# Fitting a minibinder to the strand edge of a Streptomyces nuclease

A phenylalanine sits on a loop of this Streptomyces nuclease, and both helices of a 70-residue minibinder gather around it. Just past that loop, the nuclease offers a strand edge that pairs with a short strand of the binder.

Target sequence: MYEYAAQLAKVVDGDTVDVITDLGFHIHITQRIRLLGINCPEHGTPAGDNATAYTAAWIAQHGPALLLRTQLDRTEKYGRILGSIYASGRSLNEDLVTDGHAVAYDGGRRTLPRQGQPDPTEPVL

Starting binder: GAEEAADLYLNLNEFPDVEITPEVLAAERARARRYSRLIRRRLRRAGEAHRADEVLEAFYHLMGLPFPDQ

The two are predicted to dock like this:
């Protein structure tokens, strides 16, 4: 339900970014967003560094105007808000999975595209 | 000229990776109330005081806190 105009402040790693959210009326909020529903490899590994670079390049290509969609729920731990990043009719969360830099986290199913494996096939229909 | 028209920037990342305790939650609620006063003042100066609950609901959502008027 909550959608905000945003722009990038900093890429933290492949699935975590700091954004500046526009609340209108010249009010801006900087905060760290955890990308909902996906996991990237750990920062500091080659795959993790590739995911970080992908996220940075994606935002450079499709931004600077981002749309942030946040989830109302948060974990018991204080910190990151879960959200999805959209630009140019695309989802960063989905593109990270499609291009093999993240696995979708849906009900315990872990898709295992290893570094170097091609993307899963698109539906043929 | 115009000496203000400065944007209001609020940074929610002042305490990254802090373990959640009752003290941290109390500090976050106090910060939310302080920032709420700044947001209300900005809206009043913009002639938009009537939009305060809408904007503050979004702000509290971004902080991961329940909006207190609910």
């Amino acid at each position: 339900m909550y959608e905000y105009a945003a722009q990038l402040a900093k890429v933290v790693d492949g699935d975590t970014v700091d954004v500046i959210t526009d609340l209108g009326f010249h009010i801006h909020i900087t905060q760290r967003i955890r990308l909902l529903g996906i996991n990237c490899p750990e920062h500091g590994t080659p795959a993790g560094d590739n995911a970080t670079a992908y996220t940075a390049a994606w935002i450079a290509q499709h931004g600077p105007a981002l749309l942030l969609r946040t989830q109302l729920d948060r974990t018991e731990k204080y910190g990151r808000i879960l959200g999805s990043i959209y630009a140019s009719g695309r989802s960063l969360n989905e593109d990270l999975v499609t291009d093999g830099h993240a696995v979708a986290y849906d009900g315990g199913r872990r898709t295992l595209p290893r570094q170097g494996q091609p993307d899963p096939t698109e539906p043929v229909l | 000229g115009a000496e203000e028209a400065a944007d209001l920037y609020l940074n929610l990342n002042e305490f990254p990776d802090v373990e959640i305790t009752p003290e941290v939650l109390a500090a976050e609620r106090a910060r939310a109330r302080r920032y709420s006063r700044l947001i209300r003042r900005r809206l009043r100066r913009a002639g938009e005081a009537h939009r305060a609950d809408e904007v503050l609901e979004a702000f509290y959502h971004l902080m991961g806190l329940p909006f207190p008027d609910q």

The phenylalanine is target Phe25, and the strand runs on from Ile27 to Arg32. The binder's second helix also reaches target Tyr2 and Tyr4, while a binder loop extends toward Lys77 and Tyr78.

Every structure and binding effect described here is predicted by computation rather than measured. Each variant is made from, and compared with, the best design so far, called the parent. Mutations are always in the binder.

## The helices and the loop after the strand

Changing leucine 62 to isoleucine, in the second helix, gives a poorer predicted binder. Leucine lies against target Tyr4, Thr21, Ile29 and Gln31. Isoleucine keeps most of these but trades Ile29 for Leu23. The two side chains are the same size, so the cost probably comes from shape: isoleucine branches closer to the backbone.

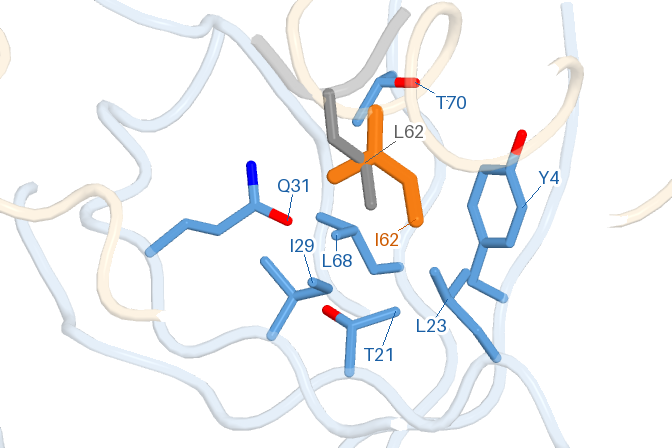
Leucine 62 (old side chain, gray) to isoleucine (new, orange), with target residues in blue, including Tyr4, Leu23, Ile29 and Gln31. These views use one predicted model apiece and draw its polar contacts as dashes; the description keeps to bonds found in a majority of the models.

The variant with proline 16 to alanine, in the loop after the binder's strand, scores above the parent. Proline only grazes target Arg32, whereas alanine settles against it. Removing the proline ring may free the loop to sit more comfortably. Ala16 is carried forward.

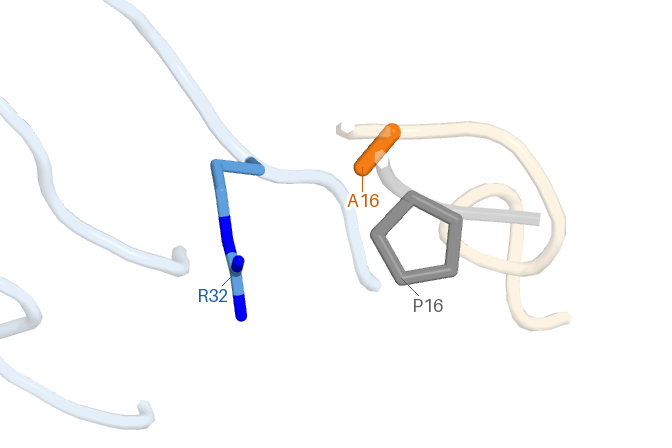
Proline 16 to alanine, beside target Arg32.

Alanine 46 to methionine, in the first helix, leaves predicted binding about level. The longer side chain reaches target Phe25, where alanine has no lasting contact. However, binder Leu43 loses target Ile27 and binder Val55 loses target Leu23, so gains and losses may cancel. The parent stays.

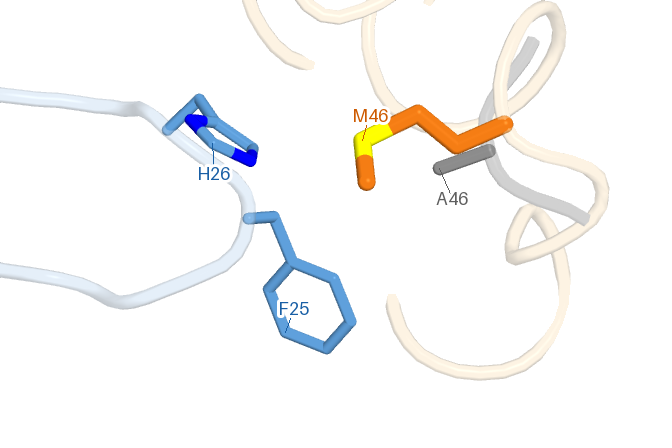
Alanine 46 to methionine, with target Phe25 and His26.

Back in the loop, asparagine 13 to glutamate is predicted to destabilize the complex. Asparagine rests on target Gln31 and Arg32 and hydrogen bonds to the Arg32 backbone, and glutamate holds none of these contacts. Its charged side chain cannot donate a hydrogen bond, and nearby target Asp18 may repel it.

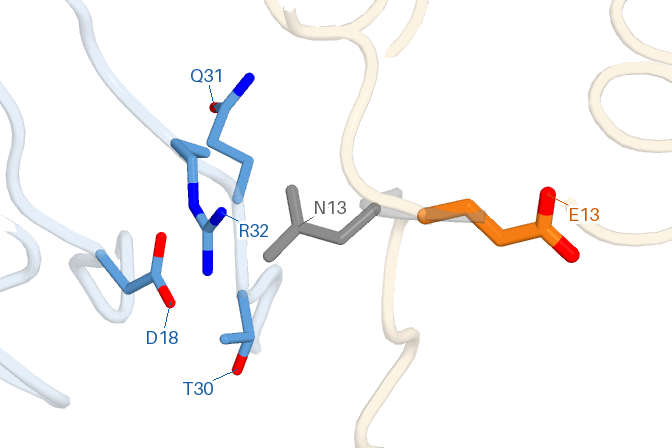
Asparagine 13 to glutamate, with target Asp18, Thr30, Gln31 and Arg32.

## The face of the second helix

Pairing glutamate 19 to tyrosine with alanine 58 to leucine makes little predicted difference. In the loop, tyrosine lies against target Lys77 and Tyr78, which glutamate only brushes. In the helix, leucine adds target Tyr2 to the existing Tyr4 contact, and its backbone hydrogen bonds to Tyr4. Touching more of the target does not always help, and neither mutation is kept.

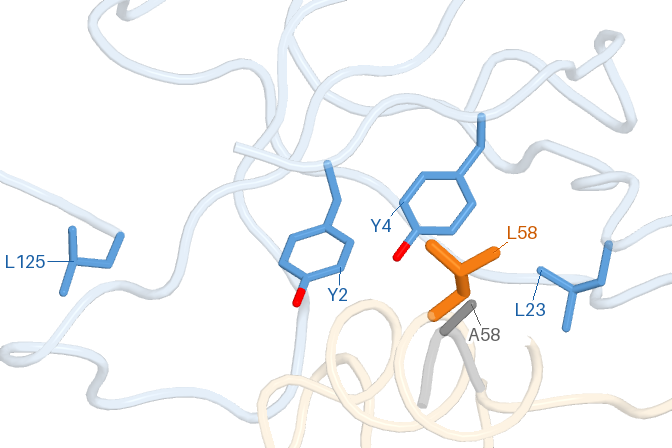
Alanine 58 to leucine, with target Tyr2, Tyr4 and Leu23.

With valine 55 to methionine and phenylalanine 59 to valine, the design scores far below the parent. Methionine keeps target Leu23 and Phe25 and adds Ile27, but Val59 hardly reaches Ile29, where the phenylalanine ring rests. A small, branched side chain may leave a gap and suit the helix poorly, though either mutation could contribute.

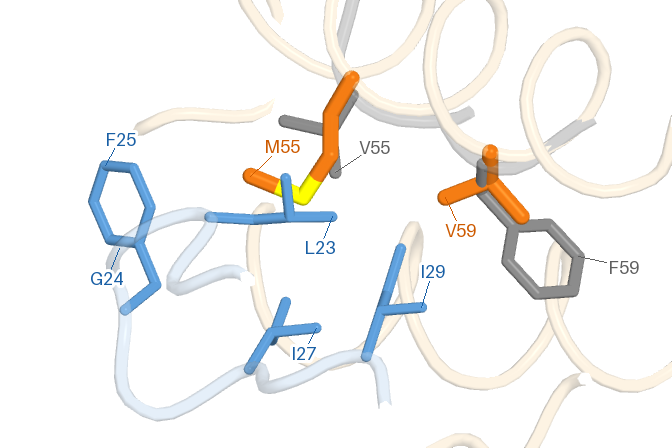
Valine 55 to methionine and phenylalanine 59 to valine, with target Leu23, Phe25, Ile27 and Ile29.

Glutamate 28 to lysine together with alanine 58 to histidine is predicted to stabilize the complex. Histidine contacts target Tyr2 and Tyr4 and hydrogen bonds to Tyr4, a plausible fit for a polar ring among tyrosines. Binder Lys28, in the first helix, only skims target Gly79, although it reverses a charge. Elsewhere, binder Asn13 gains a hydrogen bond to target Asp18. The credit cannot be divided between the mutations, and both pass into the new parent.

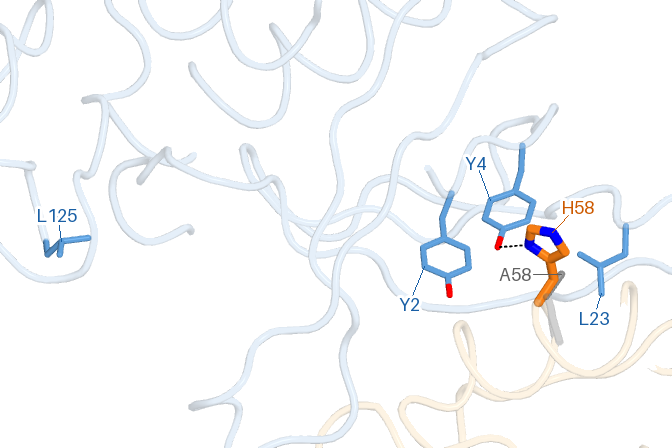
Alanine 58 to histidine, with target Tyr2, Tyr4 and Leu23.

## Around the ends of the paired strands

Combining aspartate 7 to proline with leucine 8 to phenylalanine produces a much poorer predicted binder. Aspartate, just before the binder's strand, hydrogen bonds to target His26 and His28, while proline scarcely meets them. Phenylalanine preserves leucine's backbone pairing and its contact with target Ile27. The lost polar bonds are a likely cause, but proline's rigidity or the bulkier ring could also matter.

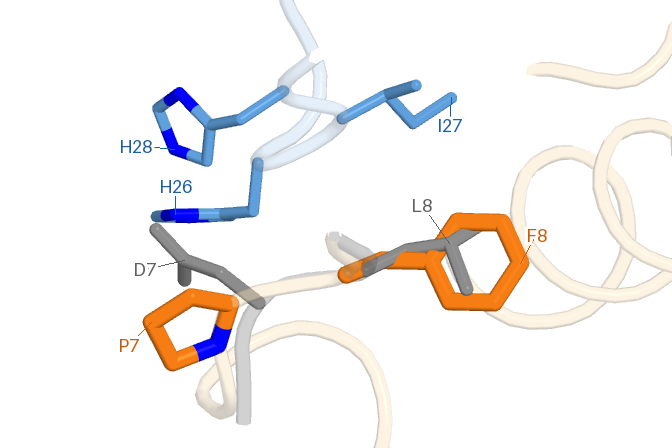
Aspartate 7 to proline and leucine 8 to phenylalanine, with target His26, Ile27 and His28.

Alanine 16 to glycine plus glutamate 57 to arginine scores level with the parent, which is retained. Glycine largely gives up target Arg32, and arginine loses glutamate's hydrogen bond to target Tyr2. Neither contact appears essential, which fits the idea that the earlier gain at position 16 comes from removing proline.

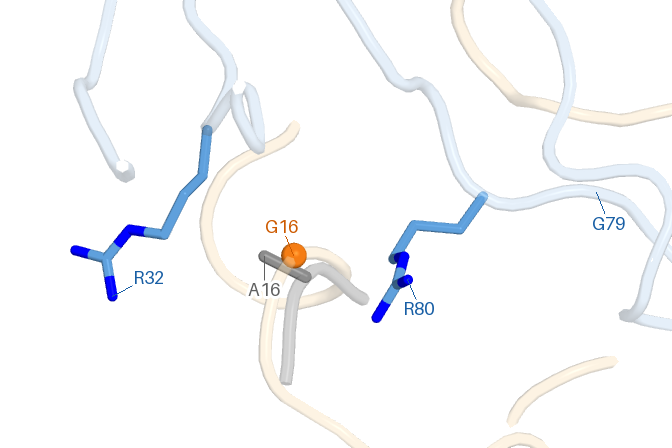
Alanine 16 to glycine, with target Arg32, Gly79 and Arg80.

Leucine 62 to isoleucine, now tried in the current parent, again scores below it. Isoleucine touches target Tyr4 and Leu23 but loses Ile29 and Gln31, including the hydrogen bond from its own backbone to Gln31. The shift from Ile29 to Leu23 occurs in both backgrounds, suggesting that leucine's shape fits this spot better.

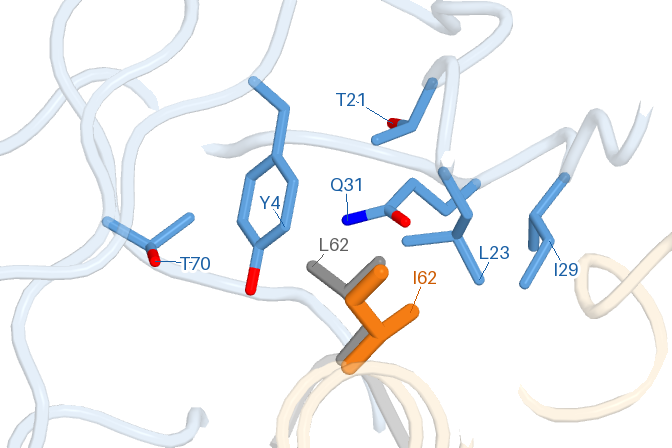
Leucine 62 to isoleucine, with target Tyr4, Thr21, Leu23, Ile29 and Gln31.

Mutating aspartate 7 to asparagine has no clear predicted effect. The neutral amide still hydrogen bonds to target His26 and His28, so these histidines seem to need a polar partner more than a negative charge. Aspartate remains in the parent.

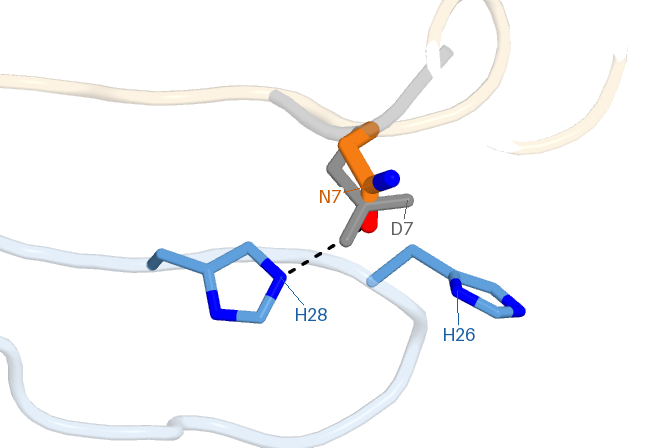
Aspartate 7 to asparagine, with target His26 and His28.

The variant carrying asparagine 13 to arginine and phenylalanine 59 to leucine roughly ties with the parent and is set aside. Arginine forms a salt bridge with target Asp18, but loses the bond to the Arg32 backbone and brings its positive charge close to that residue's own. Leucine makes only glancing contact with target Ile29. Each mutation may be tolerated, or one may offset the other.

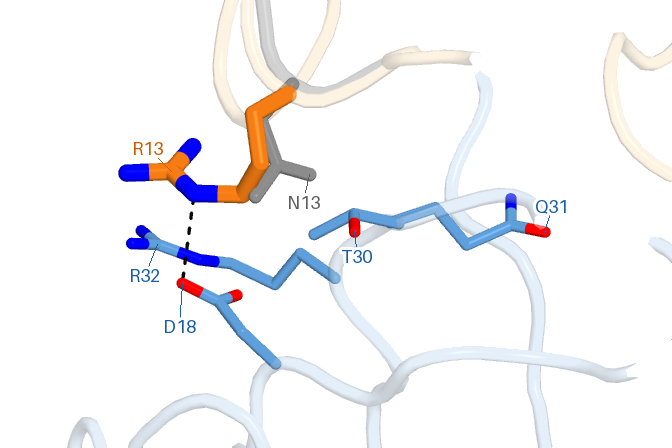
Asparagine 13 to arginine, with target Asp18, Gln31 and Arg32.

## The target loops at Phe25 and Tyr78

In the first helix, arginine 42 to histidine with leucine 43 to phenylalanine gives a comparable predicted binder. Histidine preserves the hydrogen bond to the backbone of target Phe25 and the contact with Ile27, though it lets go of His26. Phenylalanine covers Phe25 and Ile27 as leucine does. The replacements appear to do much the same jobs and are not adopted.

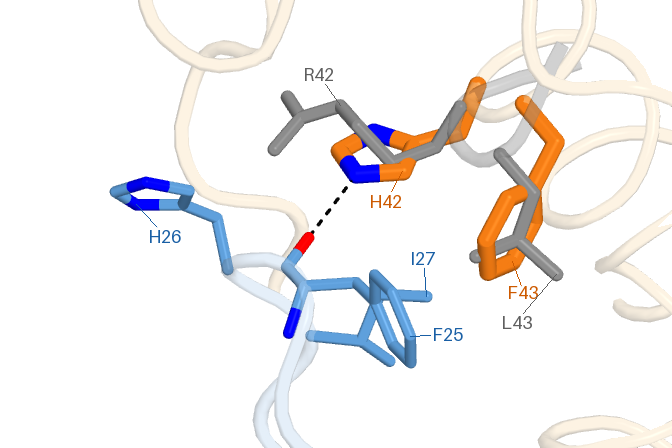
Arginine 42 to histidine and leucine 43 to phenylalanine, with target Phe25, His26 and Ile27.

Isoleucine 20 to proline leaves the prediction essentially unchanged, and the parent stands. Proline, which has no backbone amide hydrogen, stays against target Tyr78 but loses the packing and backbone hydrogen bond with Lys77. That outlying attachment probably contributes little.

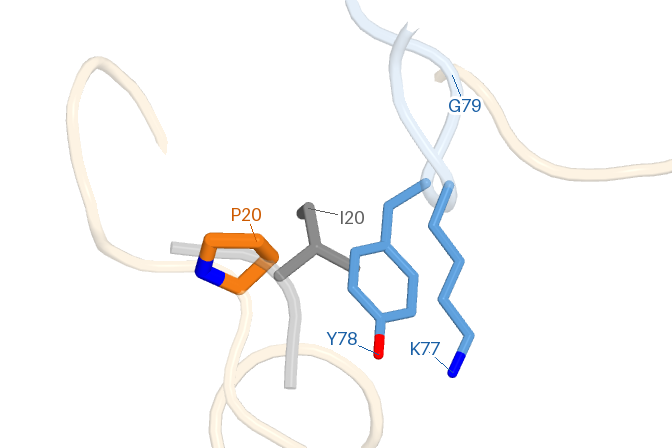
Isoleucine 20 to proline, with target Lys77, Tyr78 and Gly79.

## Around target Ile29 and Arg32

Alanine 16 to leucine with phenylalanine 59 to valine is predicted to destabilize the complex greatly. Leucine maintains the contact with target Arg32, while valine again falls short of a firm contact with Ile29. Both variants containing Val59 fare badly, which casts suspicion on it without isolating it. Leu59 also loosens the Ile29 contact with no such drop, so side-chain volume or helix stability may matter more than that contact alone.

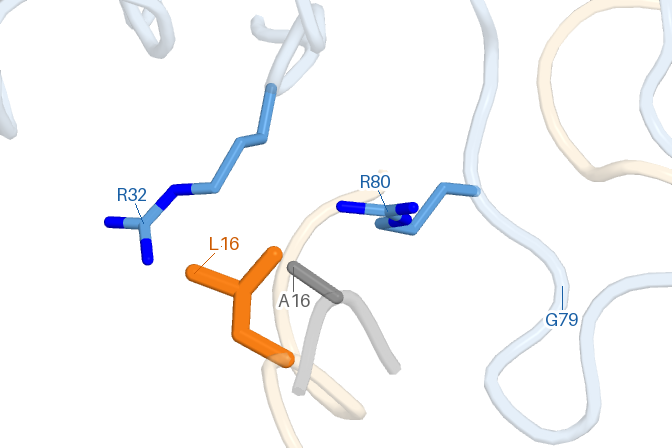
Alanine 16 to leucine, with target Arg32, Gly79 and Arg80.

Changing phenylalanine 15 to isoleucine yields a poorer predicted binder. Neither side chain makes lasting contact with the target, so direct contacts do not explain this. Binder Ala16 and Asp17 do lose their packing and salt bridge, respectively, with target Arg32, which suggests that the ring helps shape the loop.

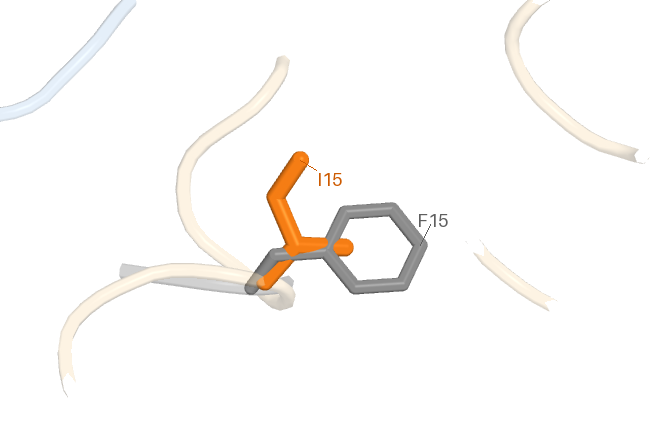
Phenylalanine 15 to isoleucine, with no target residue close enough to draw.

On the binder's strand, leucine 10 to tyrosine scores far below the parent. Tyrosine keeps the backbone hydrogen bonds with target His28 and Thr30, still touches Ile29 and adds Ile27, so the contacts do not account for the drop. Perhaps a large ring with a polar hydroxyl sits badly in this hydrophobic space.

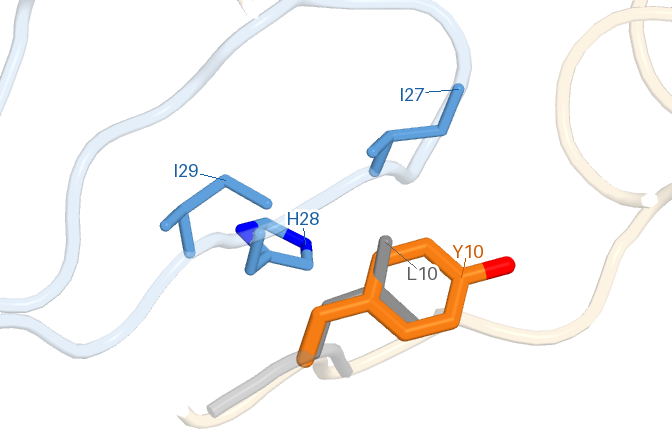
Leucine 10 to tyrosine, with target Ile27, His28 and Ile29.

## The whole interface

The best design in the series carries proline 16 to alanine, glutamate 28 to lysine and alanine 58 to histidine. It is a far better predicted binder than the start, and its interface is modelled with confidence.

Final binder: GAEEAADLYLNLNEFADVEITPEVLAAKRARARRYSRLIRRRLRRAGEAHRADEVLEHFYHLMGLPFPDQ

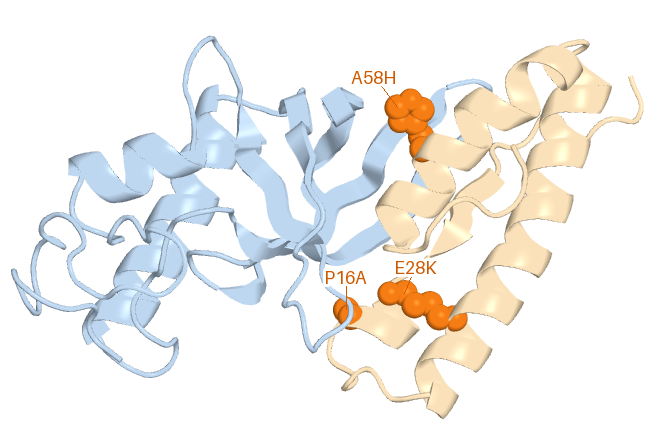
The final complex, with the target in pale blue, the binder in pale orange and the side chains that differ from the start as orange spheres.

The predictions favor a binder whose residues 8 to 12 pair through the backbone with target His26, His28 and Thr30, with hydrophobic side chains covering Phe25, Ile27 and Ile29. They prefer leucine at binder positions 10 and 62, and appear to want phenylalanine, or perhaps leucine, at 59.

Around that core, they favor aspartate or asparagine at binder position 7 for the target histidines, and a hydrogen bond donor at 13 near target Asp18. The loop does best with phenylalanine at 15 and a small residue at 16. Histidine at 58, beside the target tyrosines, is favored in combination with lysine at 28.

The predictions argue against tyrosine at 10, glutamate at 13, proline at 16 and isoleucine at 15 or 62. On the evidence of paired mutations, they also disfavor valine at 59, and proline at 7 alongside phenylalanine at 8.